User: The target is the nucleoside-triphosphatase Igag_0020 from Ignisphaera, possibly one domain of it: MIVVITGRPGVGKSTVFNRVVSRLKDLGLKIYGFYCPEVREGSRRIGFKIIDIHTNDQGWLAISMDKAIQMGFNRYSKRIGRYFVVYDEAKTIGINALRRIYSDPNGILGIDEIGPMELSIDELRKEIISAIMKSNKAILVVHRNLSDRDIIDIFKRRNALFYTVLESNREFIHDEIVKMFVNISTM

The starting design is a 68-residue minibinder: DDFDFKLYIDALERFFRFLLRRFPVSVIAVLPDSGRLIPIFRGRGMTASRSRRFSRIFARLMRRELRR

Predicted complex (target, then binder):
Amino acid sequence: MIVVITGRPGVGKSTVFNRVVSRLKDLGLKIYGFYCPEVREGSRRIGFKIIDIHTNDQGWLAISMDKAIQMGFNRYSKRIGRYFVVYDEAKTIGINALRRIYSDPNGILGIDEIGPMELSIDELRKEIISAIMKSNKAILVVHRNLSDRDIIDIFKRRNALFYTVLESNREFIHDEIVKMFVNISTM
Amino acid sequence: DDFDFKLYIDALERFFRFLLRRFPVSVIAVLPDSGRLIPIFRGRGMTASRSRRFSRIFARLMRRELRR
């Protein structure tokens, strides 16, 4: 079963994802994968981290150009909008996080977000696809502009369930998603 | 062709605005092998008749958004 969380930017997709993951962990289920929280200085967003859900190992996914200069950042990176994607850190953290599903295929794959920054890292993109294909259960936050044919083809083949977060449902939609993971077990 | 997430989200927001009220139910969409998204309306008070009506209205809005 693949559950896809989608919606407009800033509607609360990550809040819904975090609520679902937290609830599933409280029920004793194993979640493997990564999430990508924003990093702020005051009200200004300066970048995004990538964090392993299972181990809490973390690194940079992306850093704003002005903050990267201020920090003396000199790693190889790819520019996406006003951010530099931190290729080596994001690749290492993301791939290690995803590969944990291969040793526990009855676990739940969790990714927040499958978006332009994550998919710009070719090796990470390949591992995302492999992890989705090999997982029995997945909860995936997907960017509204996703156009990746390989990922969309998996969603079609697996009859993915799309939960769209709206302002009208964001306070309760996580309960509906949790029920799907509890009820789909053949208990 | 490929599923267009943005068109789907925009159509769903327009569906709410078209009815001039909050979207009162959860909307679950299934993406089958055919590639045609199938919305499922769930919630308190959702009857089979109301679900069929909502599905017809939503399908009309989706066709309109695709043609532009």

Where does it sit?

Expert: The binder's first strand pairs with the target strand carrying Phe162, while its first helix lies across that strand and the target loops bearing Arg8 and Arg144. All structures and binding effects here are computed predictions, not experimental measurements. Each variant swaps binder residues and is compared with the template, the best design so far.

User: What happens with Glu13 to Val in the first helix, plus Ser26 to Phe in the first strand?

Expert: The model makes this variant far less likely to bind. Glu13 originally rests against the target's Arg8 and Leu166, and Ser26 grazes its Phe172 and Glu176. The variant has no reliable placement. Losing an acid beside arginine or crowding the strand could each be responsible.

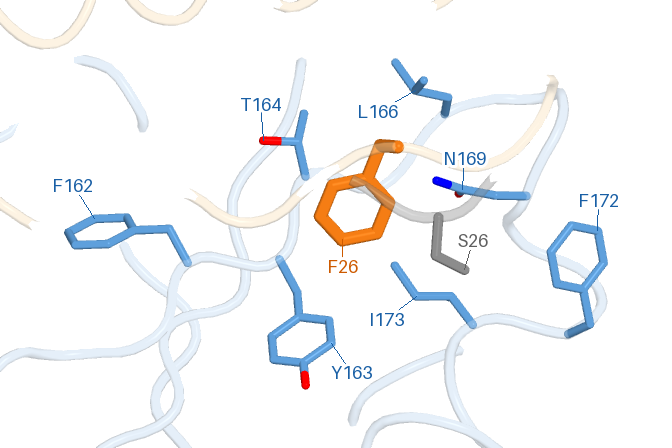
Ser26 to Phe near target Tyr163, Thr164 and Phe172, with the old side chain gray, the new one orange and target residues blue. Each close-up shows one of several predicted models, with close polar atoms joined by dashes; a bond that most other predictions lack is treated as absent in the text.

User: And Leu12 to Arg, in the first helix?

Expert: Predicted binding becomes far less likely. Leu12 sits against the target's Thr164, and with arginine the model cannot settle on a complex. A long, charged side chain probably fits poorly where helix meets sheet.

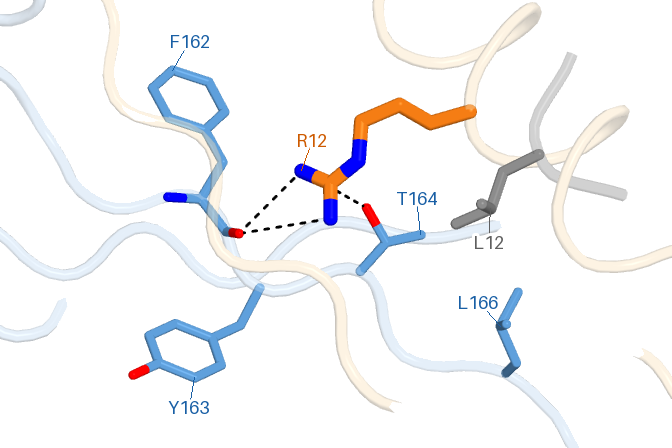
Leu12 to Arg beside target Phe162, Thr164 and Leu166.

User: What about Asp1 to Thr with Asp2 to Asn, in the opening loop?

Expert: It is about as likely to bind, by the model. Asp1 loses a faint contact with the target's Lys156, and Asp2 loses its salt bridge to target Arg149. Neither replacement finds a lasting partner, so those contacts look dispensable.

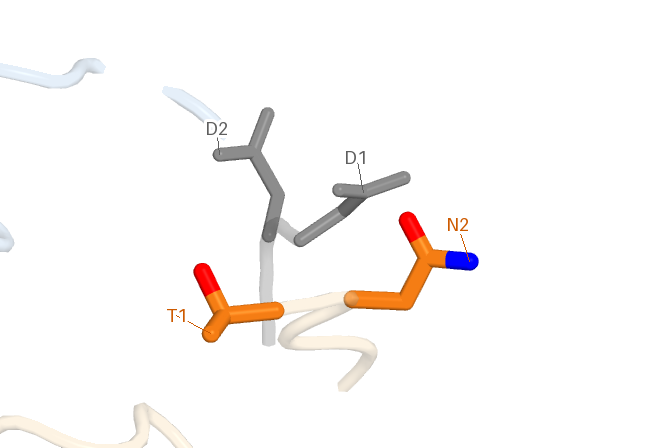
Asp1 to Thr and Asp2 to Asn, with the old binder laid onto the new pose.

User: And Asp2 to Tyr alone?

Expert: The predicted chance of binding hardly moves. The bridge to target Arg149 goes, and the aromatic ring makes no steady contact in return.

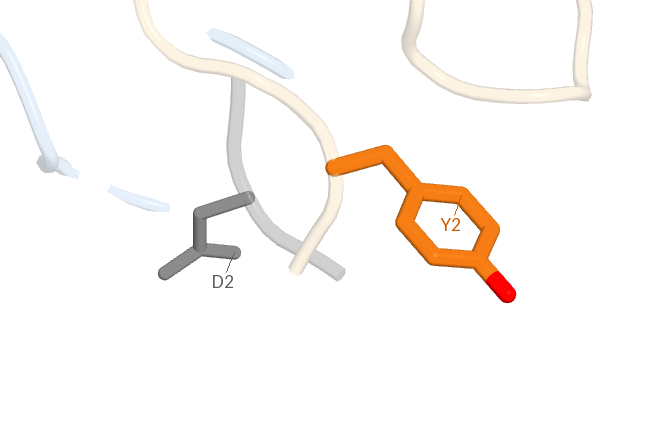
Asp2 to Tyr, with the old binder superimposed on the new pose.

User: How does Glu13 to Arg fare?

Expert: It is far less likely to bind, according to the model. No dependable pose remains. Glu13 lies against the target's Arg8, so reversing its charge plausibly turns attraction into repulsion. This single swap shows that position 13 matters independently of Ser26.

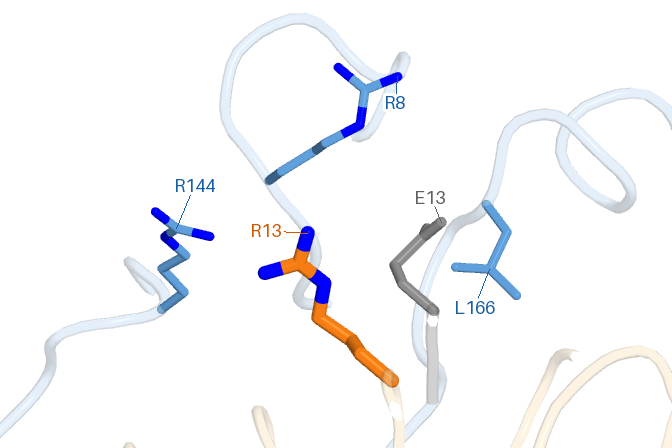
Glu13 to Arg near target Arg8, Arg144 and Leu166.

User: What of Phe5 to Asp in the first helix, with Ala29 to Phe in the first strand?

Expert: The model rates binding far less likely. Phe5 normally nestles among the target's Arg144, Leu146 and Phe162, while Ala29 shares a backbone hydrogen bond with that phenylalanine. The variant cannot be placed with confidence. Burying an acid or forcing a ring into the strand pairing might explain it.

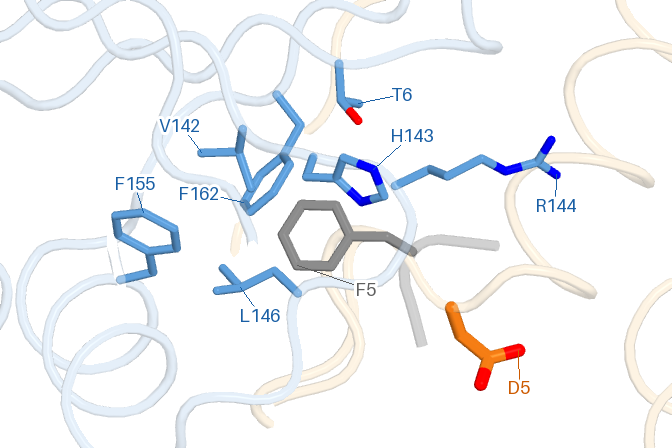
Phe5 to Asp, laid onto the earlier pose, among target Arg144, Leu146 and Phe162.

User: And Asp33 to Gly, in the loop after the first strand?

Expert: Binding is about equally likely in the prediction. Asp33 only brushes the target's Lys156, Arg157 and Asn159, and glycine still brushes the lysine. The side chain seems to contribute little.

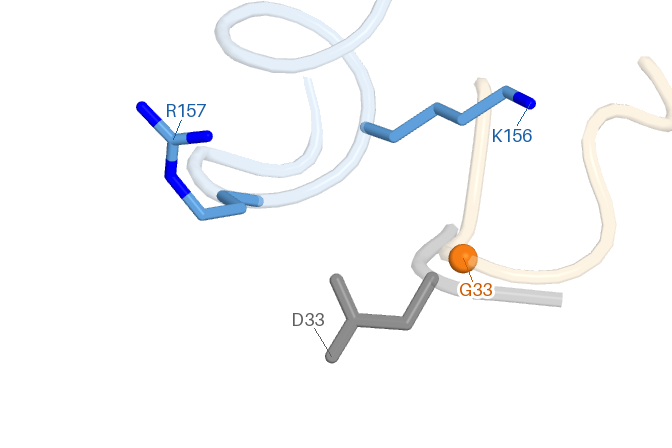
Asp33 to Gly near target Lys156 and Arg157.

User: What does Asp2 to Thr do?

Expert: It leaves the modelled likelihood of binding essentially unchanged. Like asparagine and tyrosine, threonine gives up the bridge to target Arg149 at no evident cost. The starting design is still the template.

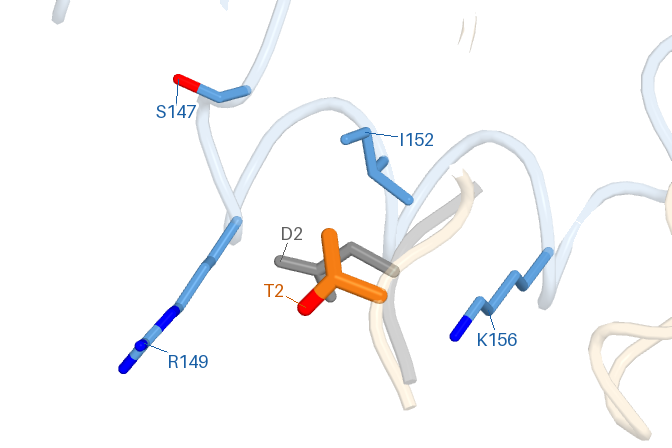
Asp2 to Thr near target Arg149, Ile152 and Lys156.

User: And Pro32 to Gly, at the end of the first strand?

Expert: This variant is far more likely to bind, by the model, and becomes the template. Both residues merely graze the target's Lys156 and Asn159. Elsewhere, binder Leu20 gains a backbone hydrogen bond to target Ser168, binder Val30 meets target Asn159, and the Asp2 bridge disappears. Proline restricts the backbone and lacks an amide hydrogen, so removing it may let the strand settle better.

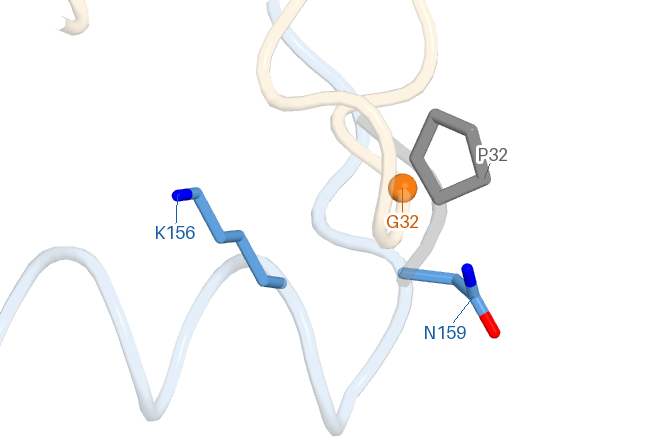
Pro32 to Gly beside target Lys156 and Asn159.

User: What about Tyr8 to Arg in the first helix, with Pro24 to Gly in the following loop?

Expert: Together they make predicted binding far less likely. In the template, Tyr8 skims the target's Thr164 and Pro24 leans on its Phe172. No trustworthy pose survives the swaps. The added charge or a looser loop without its nonpolar contact could be at fault.

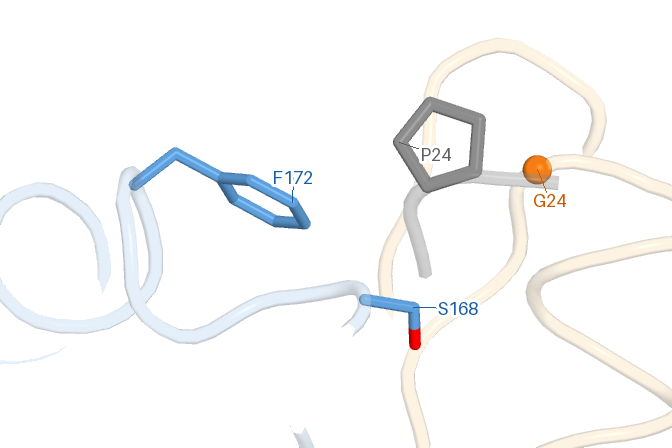
Pro24 to Gly, laid onto the earlier pose, near target Ser168 and Phe172.

User: And Phe15 to Val in the first helix, with Ile28 to Ser in the first strand?

Expert: The model finds this pair far more likely to bind, so both swaps join the template. Position 15 has no steady target contact before or after. Ser28 keeps isoleucine's contact with target Tyr163 and adds target Leu161.

The pose also shifts. Binder Asp1 forms a salt bridge with target Lys156, which binder Phe3 now touches too. Binder Lys6 trades its packing and backbone bond with target Arg144 for contact with neighboring Asn145, and binder Ile9 leaves target Gly7. Smaller side chains may let the binder reseat, but neither swap can be credited alone.

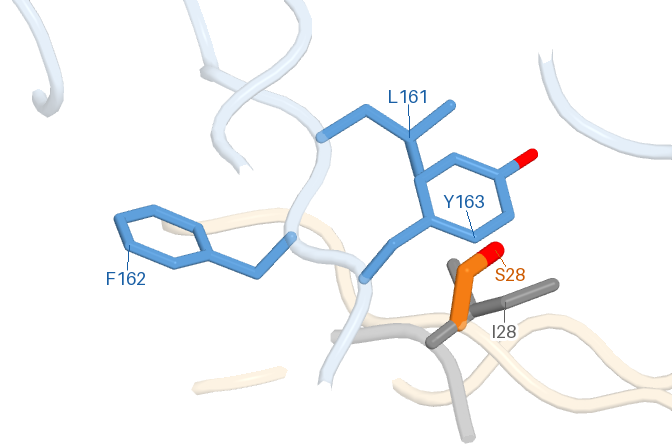
Ile28 to Ser against target Leu161, Phe162 and Tyr163.

User: What follows from Phe16 to Ala in the first helix, plus Gly32 to Thr?

Expert: It is more likely to bind, by the model, and is the new template. Phe16 presses on the target's Thr164, whereas alanine just reaches its Leu166. Thr32 keeps glycine's faint contacts. Binder Leu20 now lies against target Ser168 and Phe172, and binder Arg42 against target Glu176, while Glu13 loses target Leu166 and Ser28 loses target Leu161. Trimming the ring may bring the helix end closer, though the swaps are not separated. Position 32 apparently does not require glycine.

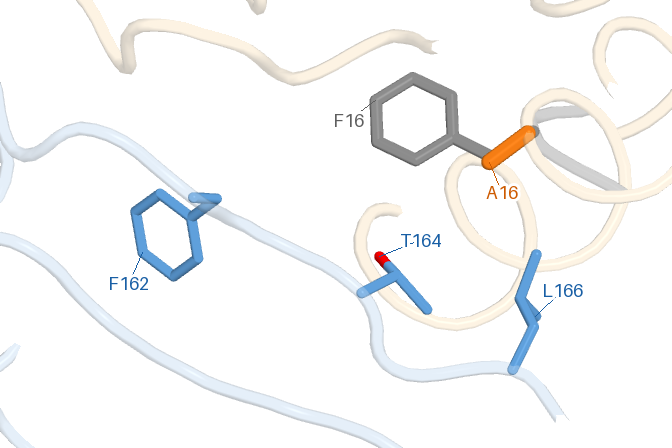
Phe16 to Ala near target Phe162, Thr164 and Leu166.

User: And Leu12 to Tyr, with Ile40 to Phe in the second strand?

Expert: The predicted chance of binding stays about level, so the template stands. Leu12 by now only grazes the target's Phe162 and Thr164; tyrosine rests on both and hydrogen-bonds to the Phe162 backbone. Position 40 loses a faint touch on target Leu161, which binder Val30 picks up, and Glu13 leaves target Thr164. Gains and losses may cancel.

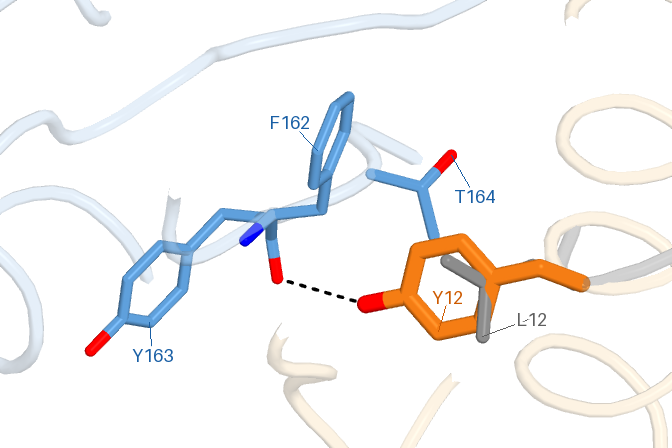
Leu12 to Tyr beside target Phe162, Tyr163 and Thr164.

User: How about Phe3 to Met in the opening loop, with Ser26 to Ala?

Expert: Binding is far less likely in the model. Phe3 covers the target's Ile152 and Lys156, but methionine holds neither. Alanine lacks the hydroxyl for Ser26's hydrogen bond to target Glu176. Binder Arg42 also loses packing on that glutamate, and Leu20 leaves target Phe172, although the Asp2 bridge returns. Both ends of the interface seem to loosen.

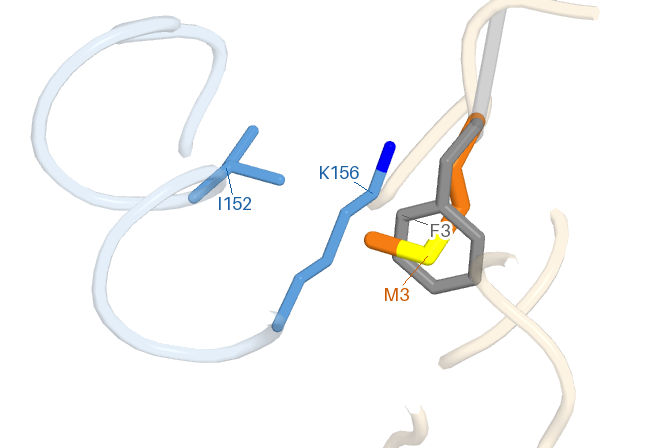
Phe3 to Met near target Ile152 and Lys156.

User: And Asp1 to Met with Phe5 to Tyr?

Expert: By the model, this is about as likely to bind as the template. Methionine drops Asp1's salt bridge, now with target Arg149. Tyr5 keeps the target's Leu146, Ile152 and Phe162 but loses its Val142 and Arg144. An aromatic ring in that pocket appears sufficient.

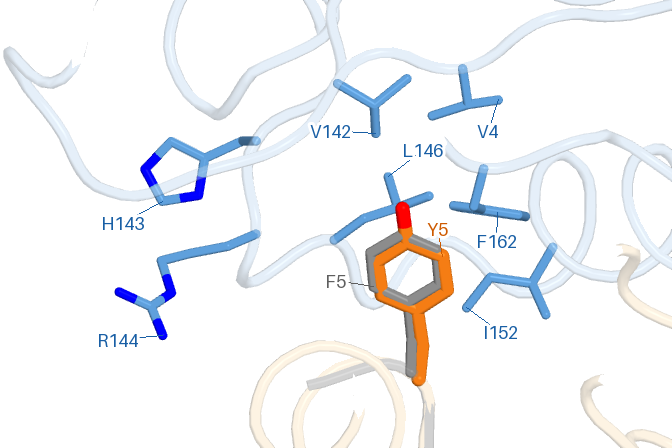
Phe5 to Tyr among target Leu146, Ile152 and Phe162.

User: What about Ile9 to Trp in the first helix, with Leu31 to Met in the first strand?

Expert: The variant comes out far less likely to bind in the prediction. Ile9 contacts the target's Thr6 and Phe162; tryptophan keeps the latter but exchanges Thr6 for target Arg144. Met31 retains leucine's packing and backbone bonds. Tryptophan's bulk is therefore the likelier cause, though no variant isolates it.

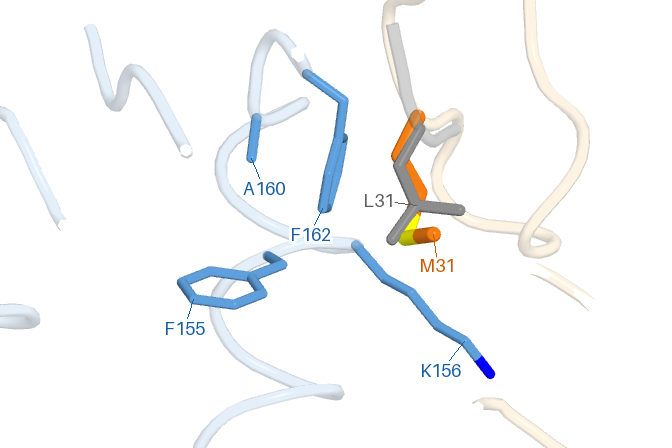
Leu31 to Met among target Phe155, Lys156, Ala160 and Phe162.

User: And Val30 to Pro in the first strand, with Phe54 to Tyr in the second helix?

Expert: These make binding far less likely, by the model. Position 30 moves from the target's Asn159 to its Leu161, while position 54 makes no lasting target contact either way. Binder Leu20 slips from target Ser168 and Phe172 to Leu166. Binder Ile9 and Ser28 gain target Arg144 and Leu161, respectively. Proline may distort the pairing strand, consistent with the benefit of removing one at position 32.

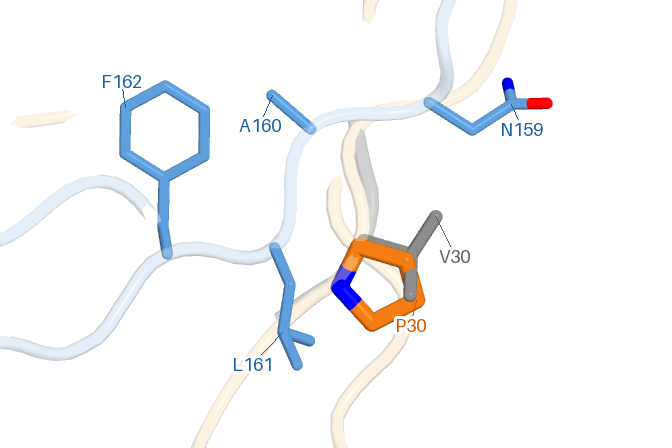
Val30 to Pro alongside target Asn159, Ala160 and Leu161.

User: What does Arg42 to Tyr do, in the second strand?

Expert: The modelled likelihood of binding is much the same, and the template is kept. Arg42 hydrogen-bonds to the target's Tyr163 and forms a salt bridge with its Glu176. Tyrosine simply lies against both, and binder Ser26 loses its bond to that glutamate. Ring packing may compensate for the lost polar contacts.

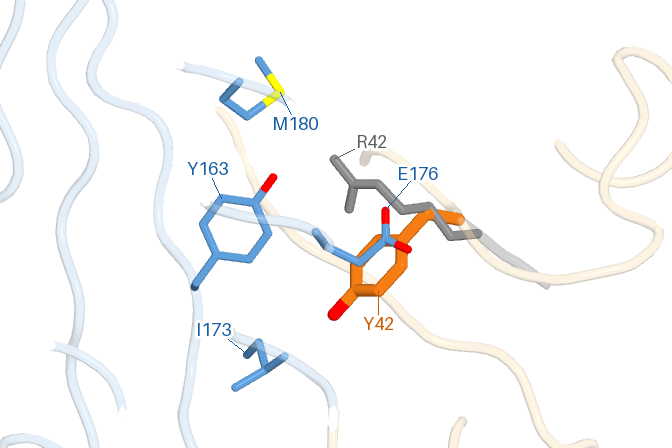
Arg42 to Tyr near target Tyr163, Glu176 and Met180.

User: Which design is best overall?

Expert: The one carrying Phe15 to Val, Phe16 to Ala, Ile28 to Ser and Pro32 to Thr, by way of glycine. The model rates it far more likely to bind than the start and is confident of its interface.

Its sequence is: DDFDFKLYIDALERVARFLLRRFPVSVSAVLTDSGRLIPIFRGRGMTASRSRRFSRIFARLMRRELRR

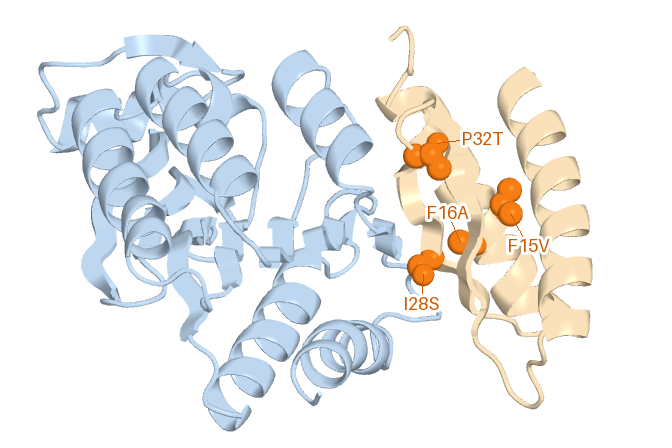
The final complex, with the target pale blue, the binder pale orange and side chains that differ from the start as orange spheres.

User: What does this target want from a binder?

Expert: The predictions favor a proline-free strand whose Ala29 and Leu31 pair with the backbone of target Phe162 and Ala160. Around target Phe162 they favor nonpolar binder side chains: an aromatic ring at 5 and moderately sized aliphatic groups at 9 and 31. At the edges, binder Phe3 covers target Ile152 and Lys156, and binder Leu20 covers target Phe172.

Acids at binder positions 10 and 13 complement target Arg144 and Arg8. Binder Ser26 and Arg42 engage target Glu176, though tyrosine serves about as well at 42. Smaller residues at 15, 16 and 28 are favored in the combinations tried, while the acids at 1, 2 and 33 seem optional.

The predictions argue against arginine at 12 or 13 and proline at 32. Less certainly, since the swaps come in pairs, they also disfavor an acid at 5, proline at 30, large rings at 9, 26 or 29, and giving up Phe3 or Pro24.